# A helical minibinder against lumazine synthase

The starting design was an 86-residue minibinder that laid two helices against its target, 6,7-dimethyl-8-ribityllumazine synthase, an enzyme of riboflavin biosynthesis. All structures and binding outcomes here were computed by a model, not measured.

Target sequence: MKVLEGSVAAPNAKVAVVIARFNSFINESLLEGAIDALKRIGQVKDENITIVRTPGAYELPLVARRLAESKKFDAIVALGTVIRGGTAHFEYVAGEASSGLGKVAMDAEIPVAFGVLTTENIEQAIERAGTKAGNKGAEAALTALEMVNLIQQIDAA

Starting design: GLEALEFRLEELKDIKIYVKQNKKDLAAMLKRVKDNKDKYEPEEYEAKKKYIEKGQRYNAQDKIFVKREIARVKRMIAEYKAEHGQ

Modelled complex:
């Protein structure tokens, strides 16, 4: 029986972090968590991390697609927050971010990790972007690195 | 085009709505922390208070940006209509 399992250390990985602007408090916390995980745990070199900012979560799939198509990166981490605002736009924005990033991931030859929060209010978002209670940005970053390593093992098998 | 600008304006109006709700929610969170000060270790209390206050500052910046963007997009709509005889 042979088991393939990716570690999280990927010191030579080139990682693009695509981050939405609106809900800036939450998104900056997600970014801080992602960068910490990439550098401290993943051992990713600072010069191999690229941060790309979008206006909002709706724009994440297009930017992620362009980054994947560039062939310059080993993984993409998409970060954003969608908070219900009492209109149909919440469902539309959240759905387009999730569905669009899913399509990019299926079409790309590199991992695209999903670190987008969809919550009812900012308090819920704060809990999922915390330093002590776990950070969705950090989790997404570690997933991306694990997938980089797993794909390398698959290709070598 | 005009349709893209109008879509952007509606998006910004939605963002303005949740920025207002975030302000209310953050204020309530801060009040709750202060009302329960004795239930925290002093360092934990200060860290929690400062984190929520940081959130309030970021949300105020989002409010300023949203207001500015709404004004800019409204100007662009007006310029488009003037250019096209509307």
């Amino acid at each position: 029986m042979k088991v393939l399992e990716g570690s999280v250390a990927a010191p030579n990985a080139k990682v693009a972090v695509v981050i939405a602007r609106f809900n800036s408090f939450i998104n900056e916390s997600l970014l801080e968590g992602a960068i910490d995980a990439l550098k401290r745990i993943g051992q990713v070199k600072d010069e191999n991390i690229t941060i790309v900012r979008t206006p909002g979560a709706y724009e994440l799939p297009l930017v992620a697609r362009r980054l994947a198509e560039s062939k310059k990166f080993d993984a993409i981490v998409a970060l954003g927050t969608v908070i219900r605002g009492g209109t149909a736009h919440f469902e539309y924005v959240a759905g387009e971010a999730s569905s669009g990033l899913g399509k990019v991931a299926m079409d790309a030859e590199i991992p695209v990790a999903f670190g987008v929060l969809t919550t009812e209010n900012i308090e819920q978002a704060i809990e999922r972007a915390g330093t002590k209670a776990g950070n969705k940005g950090a989790e997404a970053a570690l997933t991306a690195l694990e997938m980089v390593n797993l794909i390398q093992q698959i290709d070598a098998a | 085009g005009l349709e893209a600008l109008e879509f952007r304006l509606e998006e910004l109006k939605d963002i303005k709505i949740y920025v207002k709700q975030n302000k209310k929610d953050l204020a309530a969170m801060l009040k709750r922390v202060k009302d329960n000060k004795d239930k925290y270790e002093p360092e934990e209390y200060e860290a929690k208070k400062k984190y929520i206050e940081k959130g309030q500052r970021y949300n105020a910046q989002d409010k300023i940006f949203v207001k500015r963007e709404i004004a800019r997009v409204k100007r662009m709509i007006a310029e488009y209509k003037a250019e096209h005889g509307q």

The binder's first helix ran from target Tyr92 and the loop bearing Thr87 and His89, past target Phe22, to a target helix presenting Ile122, Glu123 and Ile126. Its second helix followed the target helix that carries Ser24, Phe25 and Glu32, and reached the adjoining loop at Arg21 and Phe22. Each design below was made from the best so far, the incumbent, and compared with it.

## 1. Gly55 to Ala

Gly55, on the binder's second helix, only grazed target Phe25. Swapping it for Ala left predicted binding about the same, and the starting design remained the incumbent. The new methyl group rested on Phe25, but binder Tyr51 lost its hydrogen bond to target Ser29, and binder Lys54 its salt bridge to target Glu32. Gain and losses may have cancelled.

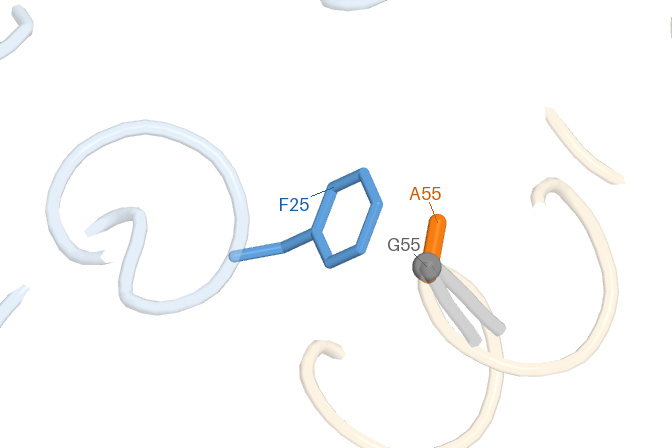
Gly55 to Ala beside target Phe25, with the old residue in gray, the new in orange and the target in blue. Only one of the repeated predictions is pictured each time, with dashes for its possible hydrogen bonds; the text goes by what most predictions agree on, which may be fewer bonds.

## 2. Tyr51 to Val and Gly55 to Met

Binder Tyr51 lay against target Phe25 and hydrogen-bonded to Ser29, one turn from binder Gly55. Together, these swaps were predicted to impair binding. Met55 reached target Phe25 and Ile126, but Val51 scarcely met Phe25, and contacts with target Glu28 and Glu32 lapsed. Valine may have been too short, although either swap could have been responsible.

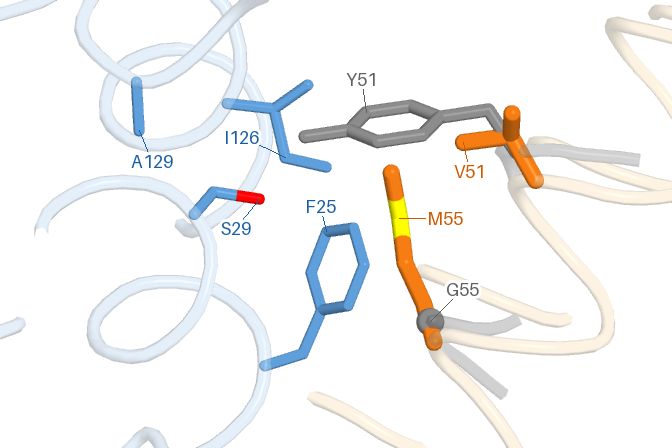
Tyr51 to Val and Gly55 to Met, with target Phe25, Ser29 and Ile126.

## 3. Asn22 to Val and Tyr51 to Ile

Asn22, on the binder's first helix, touched target Ile122, while binder Tyr51 met target Phe25 and Ser29. With both replaced, the design was far less likely to bind, by the model. It could not be placed reliably on the target, so there were no contacts to explain the result.

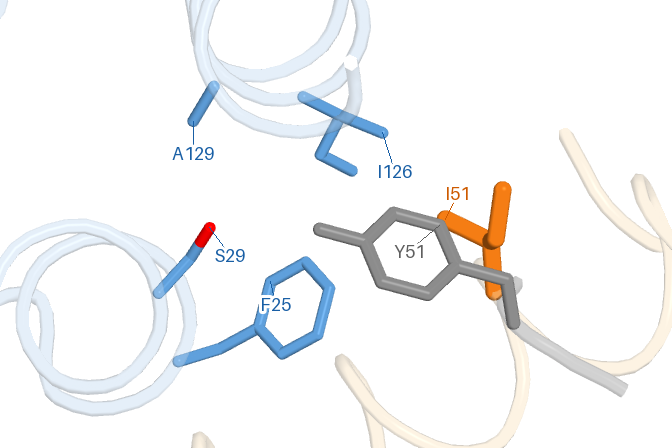
Tyr51 to Ile, with target Phe25, Ser29 and Ile126.

## 4. Glu11 to Arg

Glu11, on the binder's first helix, sat close to target Glu59. The swap to Arg was expected to enhance affinity, and this design became the incumbent. Arg11 formed a salt bridge with Glu59 and lay against target Tyr58. Elsewhere, binder Tyr18 gained contact with target Thr87, and binder Lys54 lost its bridge to Glu32. Turning a repulsion between like charges into an attraction probably accounted for the gain.

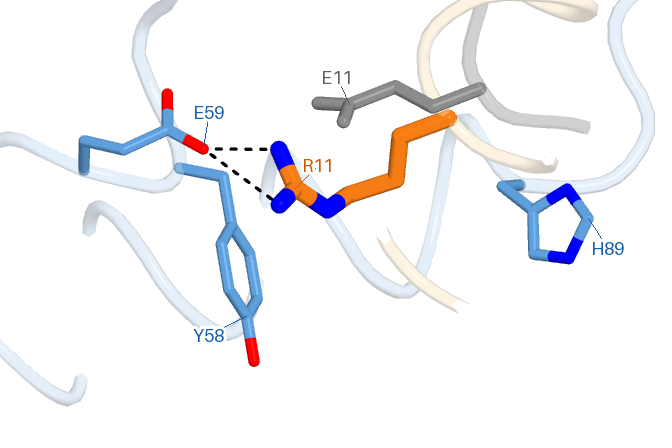
Glu11 to Arg, with target Tyr58, Glu59 and His89.

## 5. Lys54 to Gln

In the new incumbent, binder Lys54 leaned on target Phe25. The predicted effect of Gln here was negative. Gln54 still met the ring, and binder Tyr18 even added a contact with target Gly85 and a hydrogen bond to Thr87, so the contacts did not explain the decline. Lysine's charge may have helped near target Glu32 even without a direct bridge.

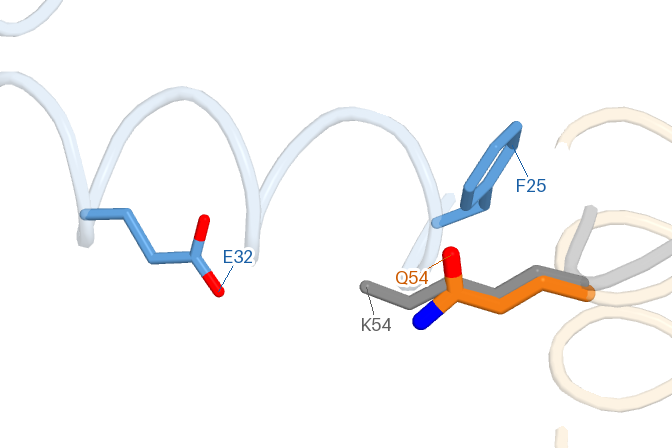
Lys54 to Gln, with target Phe25 and Glu32.

## 6. Lys54 to Ile

The same lysine, lying along target Phe25, was next swapped for Ile. This design was a poorer predicted binder than the incumbent. The shorter, branched side chain hardly reached Phe25. Both replacements removed a long, positively charged side chain, suggesting that lysine suited a site with an aromatic ring and an acid nearby.

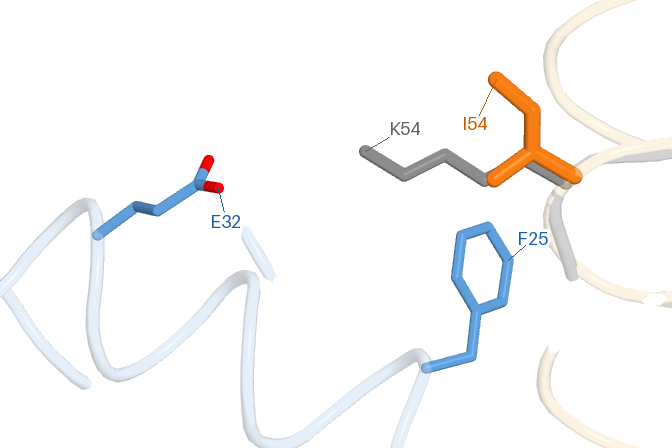
Lys54 to Ile, with target Phe25 and Glu32.

## 7. Leu12 to Phe and Phe65 to Ala

Binder Leu12 touched target Phe22 from the first helix, and binder Phe65 covered target Arg21 and Phe22 from the second. The pair of swaps was predicted to improve binding, and both were carried forward. Phe12 reached target Pro55, while Ala65 kept contact with Phe22. Binder Asp62 gained contact with Phe22 but lost a hydrogen bond to the backbone of target Asn23, and binder Glu69 formed a salt bridge with Arg21. Removing the ring at 65 may have made room for that bridge, but neither swap was tested alone.

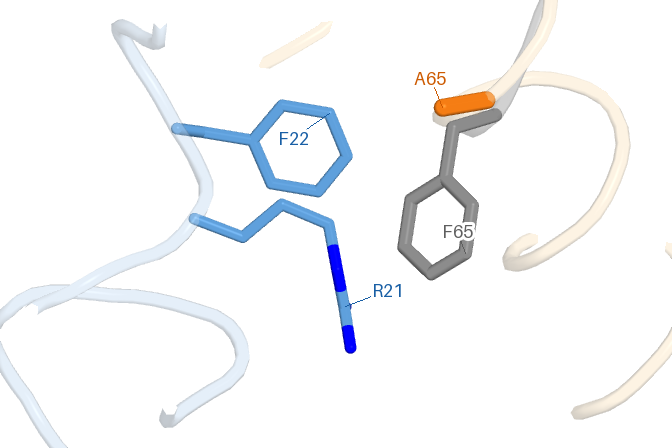
Phe65 to Ala, with target Arg21 and Phe22.

## 8. Tyr18 to Val

Tyr18, on the binder's first helix, now rested on Ile83 in a target strand. With Val there, the design was more likely to bind, by the model, and took over as incumbent. Val18 kept the Ile83 contact, and binder Asp62 regained its hydrogen bond to the backbone of target Asn23. A compact hydrophobic side chain perhaps let the helices settle more comfortably.

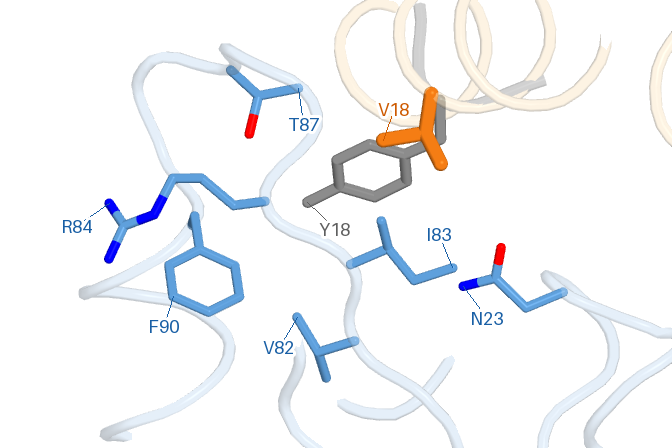
Tyr18 to Val, with target Asn23, Ile83, Thr87 and their neighbors.

## 9. Asn22 to Met and Arg32 to Lys

Binder Asn22 now hydrogen-bonded to target Asn23 besides touching Ile122, and binder Arg32 formed a salt bridge with target Glu123. These swaps were expected to reduce affinity sharply. Met22 kept only the Ile122 contact, and Lys32 found no steady partner. Binder Met29 also lost Glu123, while binder Lys54 traded target Phe25 for Glu32. The lost hydrogen bond and Glu123 bridge were plausible causes, though their shares could not be separated.

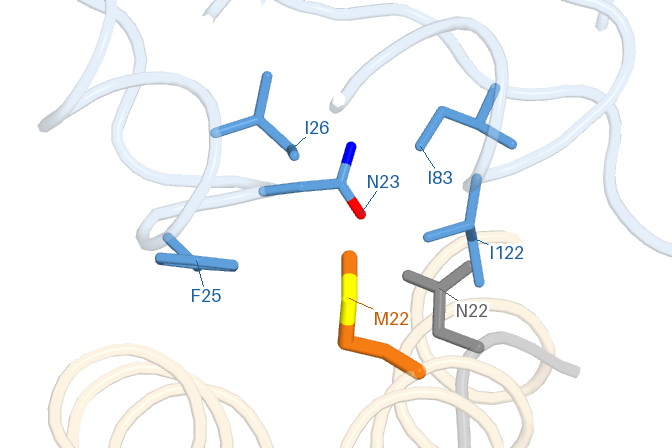
Asn22 to Met, with target Asn23, Ile83 and Ile122.

## 10. Asp14 to Lys and Ile15 to Trp

Binder Asp14 sat against target Thr87 and His89, hydrogen-bonding to the histidine's backbone and side chain, and binder Ile15 touched target Phe22. The combined swaps had a negative predicted effect. Lys14 met His89 without those bonds. Trp15 spread across target Phe22, Pro55 and Gly56, while binder Phe12 lost Phe22 and binder Arg11 lost target Tyr58 and Val93. The bulky indole may have displaced its neighbors, and the charge reversal may also have contributed.

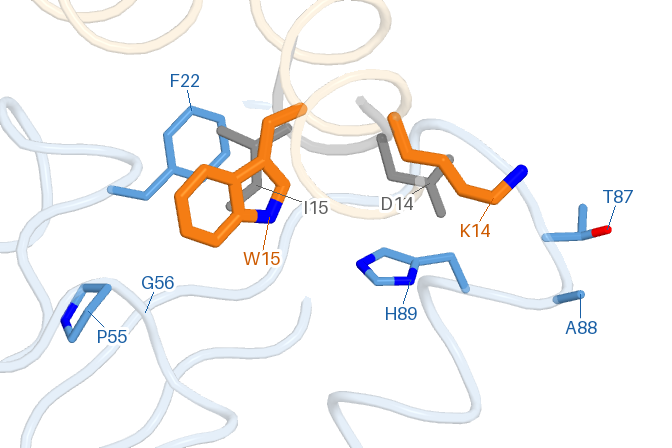
Asp14 to Lys and Ile15 to Trp, with target Phe22, Pro55, Thr87 and His89.

## 11. Leu26 to Lys and Tyr51 to Asn

Binder Leu26 lay against target Ile122, and binder Tyr51 against target Phe25. Swapping both gave a far poorer predicted binder. Lys26 merely brushed target Phe25, Ile122 and Ile126, Asn51 hardly reached Phe25, and binder Asp62 lost its bond to the target Asn23 backbone. Together, the polar replacements probably left this hydrophobic patch poorly covered.

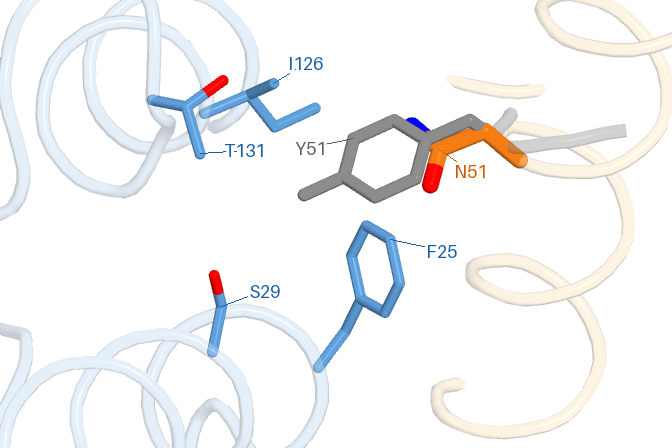
Tyr51 to Asn, with target Phe25, Ser29 and Ile126.

## 12. Tyr51 to Lys

Here binder Tyr51, the neighbor of target Phe25, was swapped alone. The predicted effect was neutral, and the incumbent stayed. Lys51 also lay against Phe25, suggesting that its long aliphatic stem could stand in for the aromatic ring.

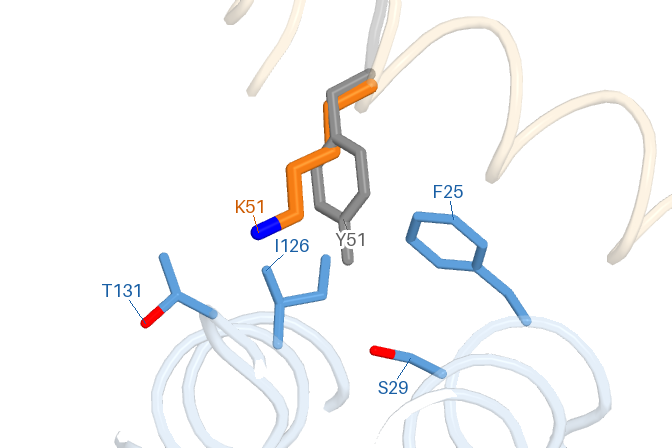
Tyr51 to Lys, with target Phe25, Ser29 and Ile126.

## 13. Asn22 to Ile

Binder Asn22, which bonded to target Asn23 and touched Ile122, was changed on its own. The swap was predicted to impair binding. Ile22 touched both residues but could not supply the hydrogen bond, and binder Asp62 lost its bond to the Asn23 backbone. As every design with a hydrophobic residue at 22 fared worse, the position seemed to favor a polar partner for Asn23.

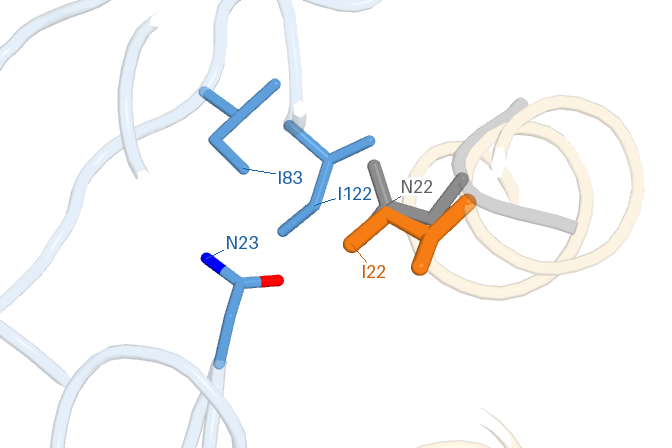
Asn22 to Ile, with target Asn23, Ile83 and Ile122.

## 14. Asp62 to Asn

Binder Asp62 touched target Phe22 and hydrogen-bonded to the backbone of Asn23 and Ser24 and to the Ser24 side chain. With Asn in its place, the design was much less likely to bind, by the model. Only the bond to the Ser24 side chain survived. Binder Asn22 also lost its bond to target Asn23, and binder Glu69 its bridge to Arg21. A carboxylate can accept hydrogen bonds from neighboring backbone NH groups at the start of a helix, a role the neutral amide apparently could not fill.

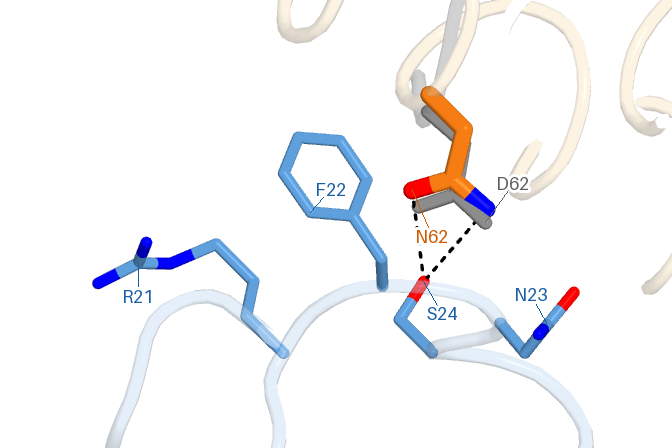
Asp62 to Asn, with target Arg21, Phe22, Asn23 and Ser24.

## 15. Asp14 to Gln

Binder Asp14 touched target Thr87 and hydrogen-bonded to His89. Expected affinity was essentially unchanged with Gln, and the swap was not kept. Gln14 touched His89 without the hydrogen bonds, binder Gln21 reached target Gly85, and binder Arg11 lost target Val93. Either those bonds contributed little, or the new contact offset their loss.

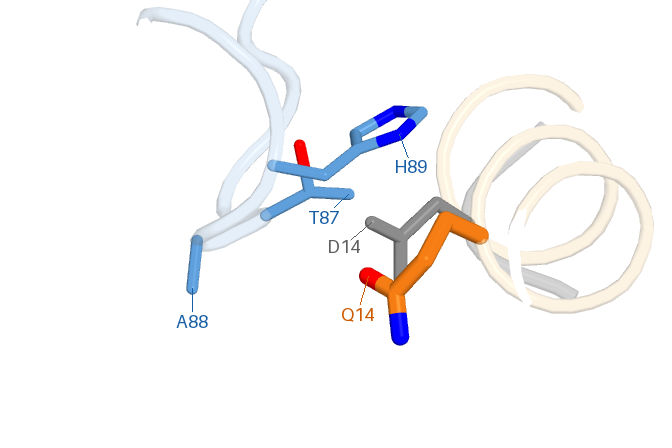
Asp14 to Gln, with target Thr87, Ala88 and His89.

## 16. Tyr58 to Ile

The binder's own Tyr58, on its second helix, spanned target Ser24, Phe25 and Glu28. Ile at this position was expected to reduce affinity. It met Ser24 and Phe25 but fell short of Glu28, and binder Asp62 lost its bond to the target Asn23 backbone. The broad ring probably covered this helix better and may have steadied Asp62, one turn away.

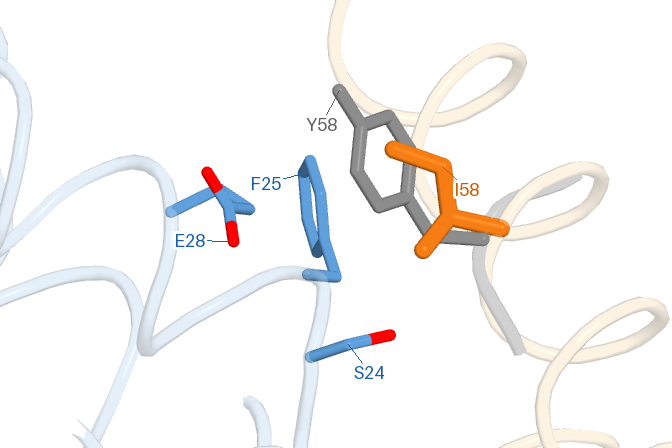
Binder Tyr58 to Ile, with target Ser24, Phe25 and Glu28.

## 17. Tyr51 to Met

Binder Tyr51, still resting on target Phe25, was swapped for Met. By the model, this design was about as likely to bind as the incumbent, which was retained. Met51 kept the Phe25 contact and added target Ile126. As with lysine, a long, flexible side chain seemed sufficient, and the extra contact brought no evident benefit.

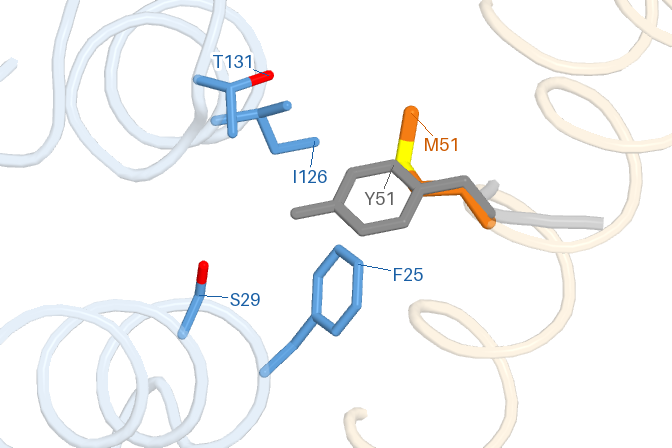
Tyr51 to Met, with target Phe25, Ser29 and Ile126.

## 18. Glu69 to Tyr

Binder Glu69 formed a salt bridge with target Arg21 and touched Phe22. Tyr was predicted neither to improve nor to impair binding, so Glu stayed. Tyr69 hydrogen-bonded to Arg21 and lay against target Phe22 and Pro55. The wider nonpolar contact may have compensated for the lost charge pair.

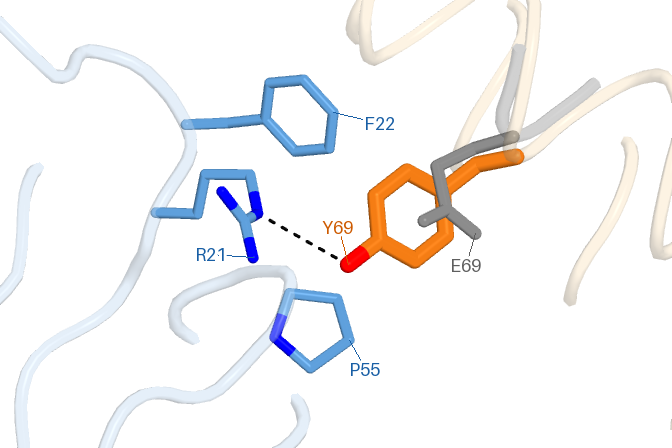
Glu69 to Tyr, with target Arg21, Phe22 and Pro55.

## The final incumbent

Design 8 was the best overall, carrying Glu11 to Arg, Leu12 to Phe, Tyr18 to Val and Phe65 to Ala. It was a far better predicted binder than the starting design, and its interface was modelled with confidence.

Final sequence: GLEALEFRLERFKDIKIVVKQNKKDLAAMLKRVKDNKDKYEPEEYEAKKKYIEKGQRYNAQDKIAVKREIARVKRMIAEYKAEHGQ

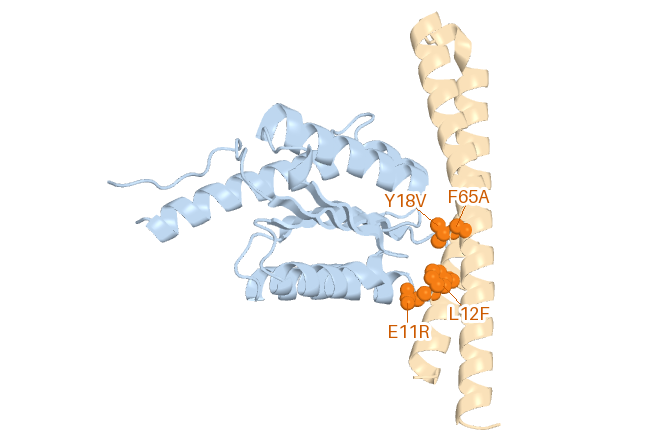
The final complex, with the target in pale blue, the binder in pale orange and the side chains that differ from the start as orange spheres.

## What this target wants from a binder

The predictions favored closely matched polar partners for target Asn23 and Ser24: above all a carboxylate at binder position 62, along with Asn at 22. They also favored complementary charge, with binder Arg11 facing target Glu59 and binder Lys54 near target Phe25 and Glu32. Binder Arg32 opposite target Glu123 fitted that pattern, though it was never changed alone.

On the nonpolar surfaces, the model preferred compact Val to Tyr at binder position 18, against target Ile83, and broad Tyr to Ile at 58, across target Phe25. In the best design, binder Phe12, Ile15, Ala65 and Val66 surrounded target Phe22, while binder Leu26 and Met29 covered target Ile122 and Ile126. Other binder positions allowed some choice: Tyr, Lys or Met at 51, Asp or Gln at 14, and Glu or Tyr at 69.

The predictions argued against an acid at binder position 11, a hydrophobic residue at 22, and loss of charge at 54 or 62. Evidence from paired swaps, and therefore less certain, also weighed against shorter side chains at 51, Trp at 15, and Lys at 14, 26 or 32.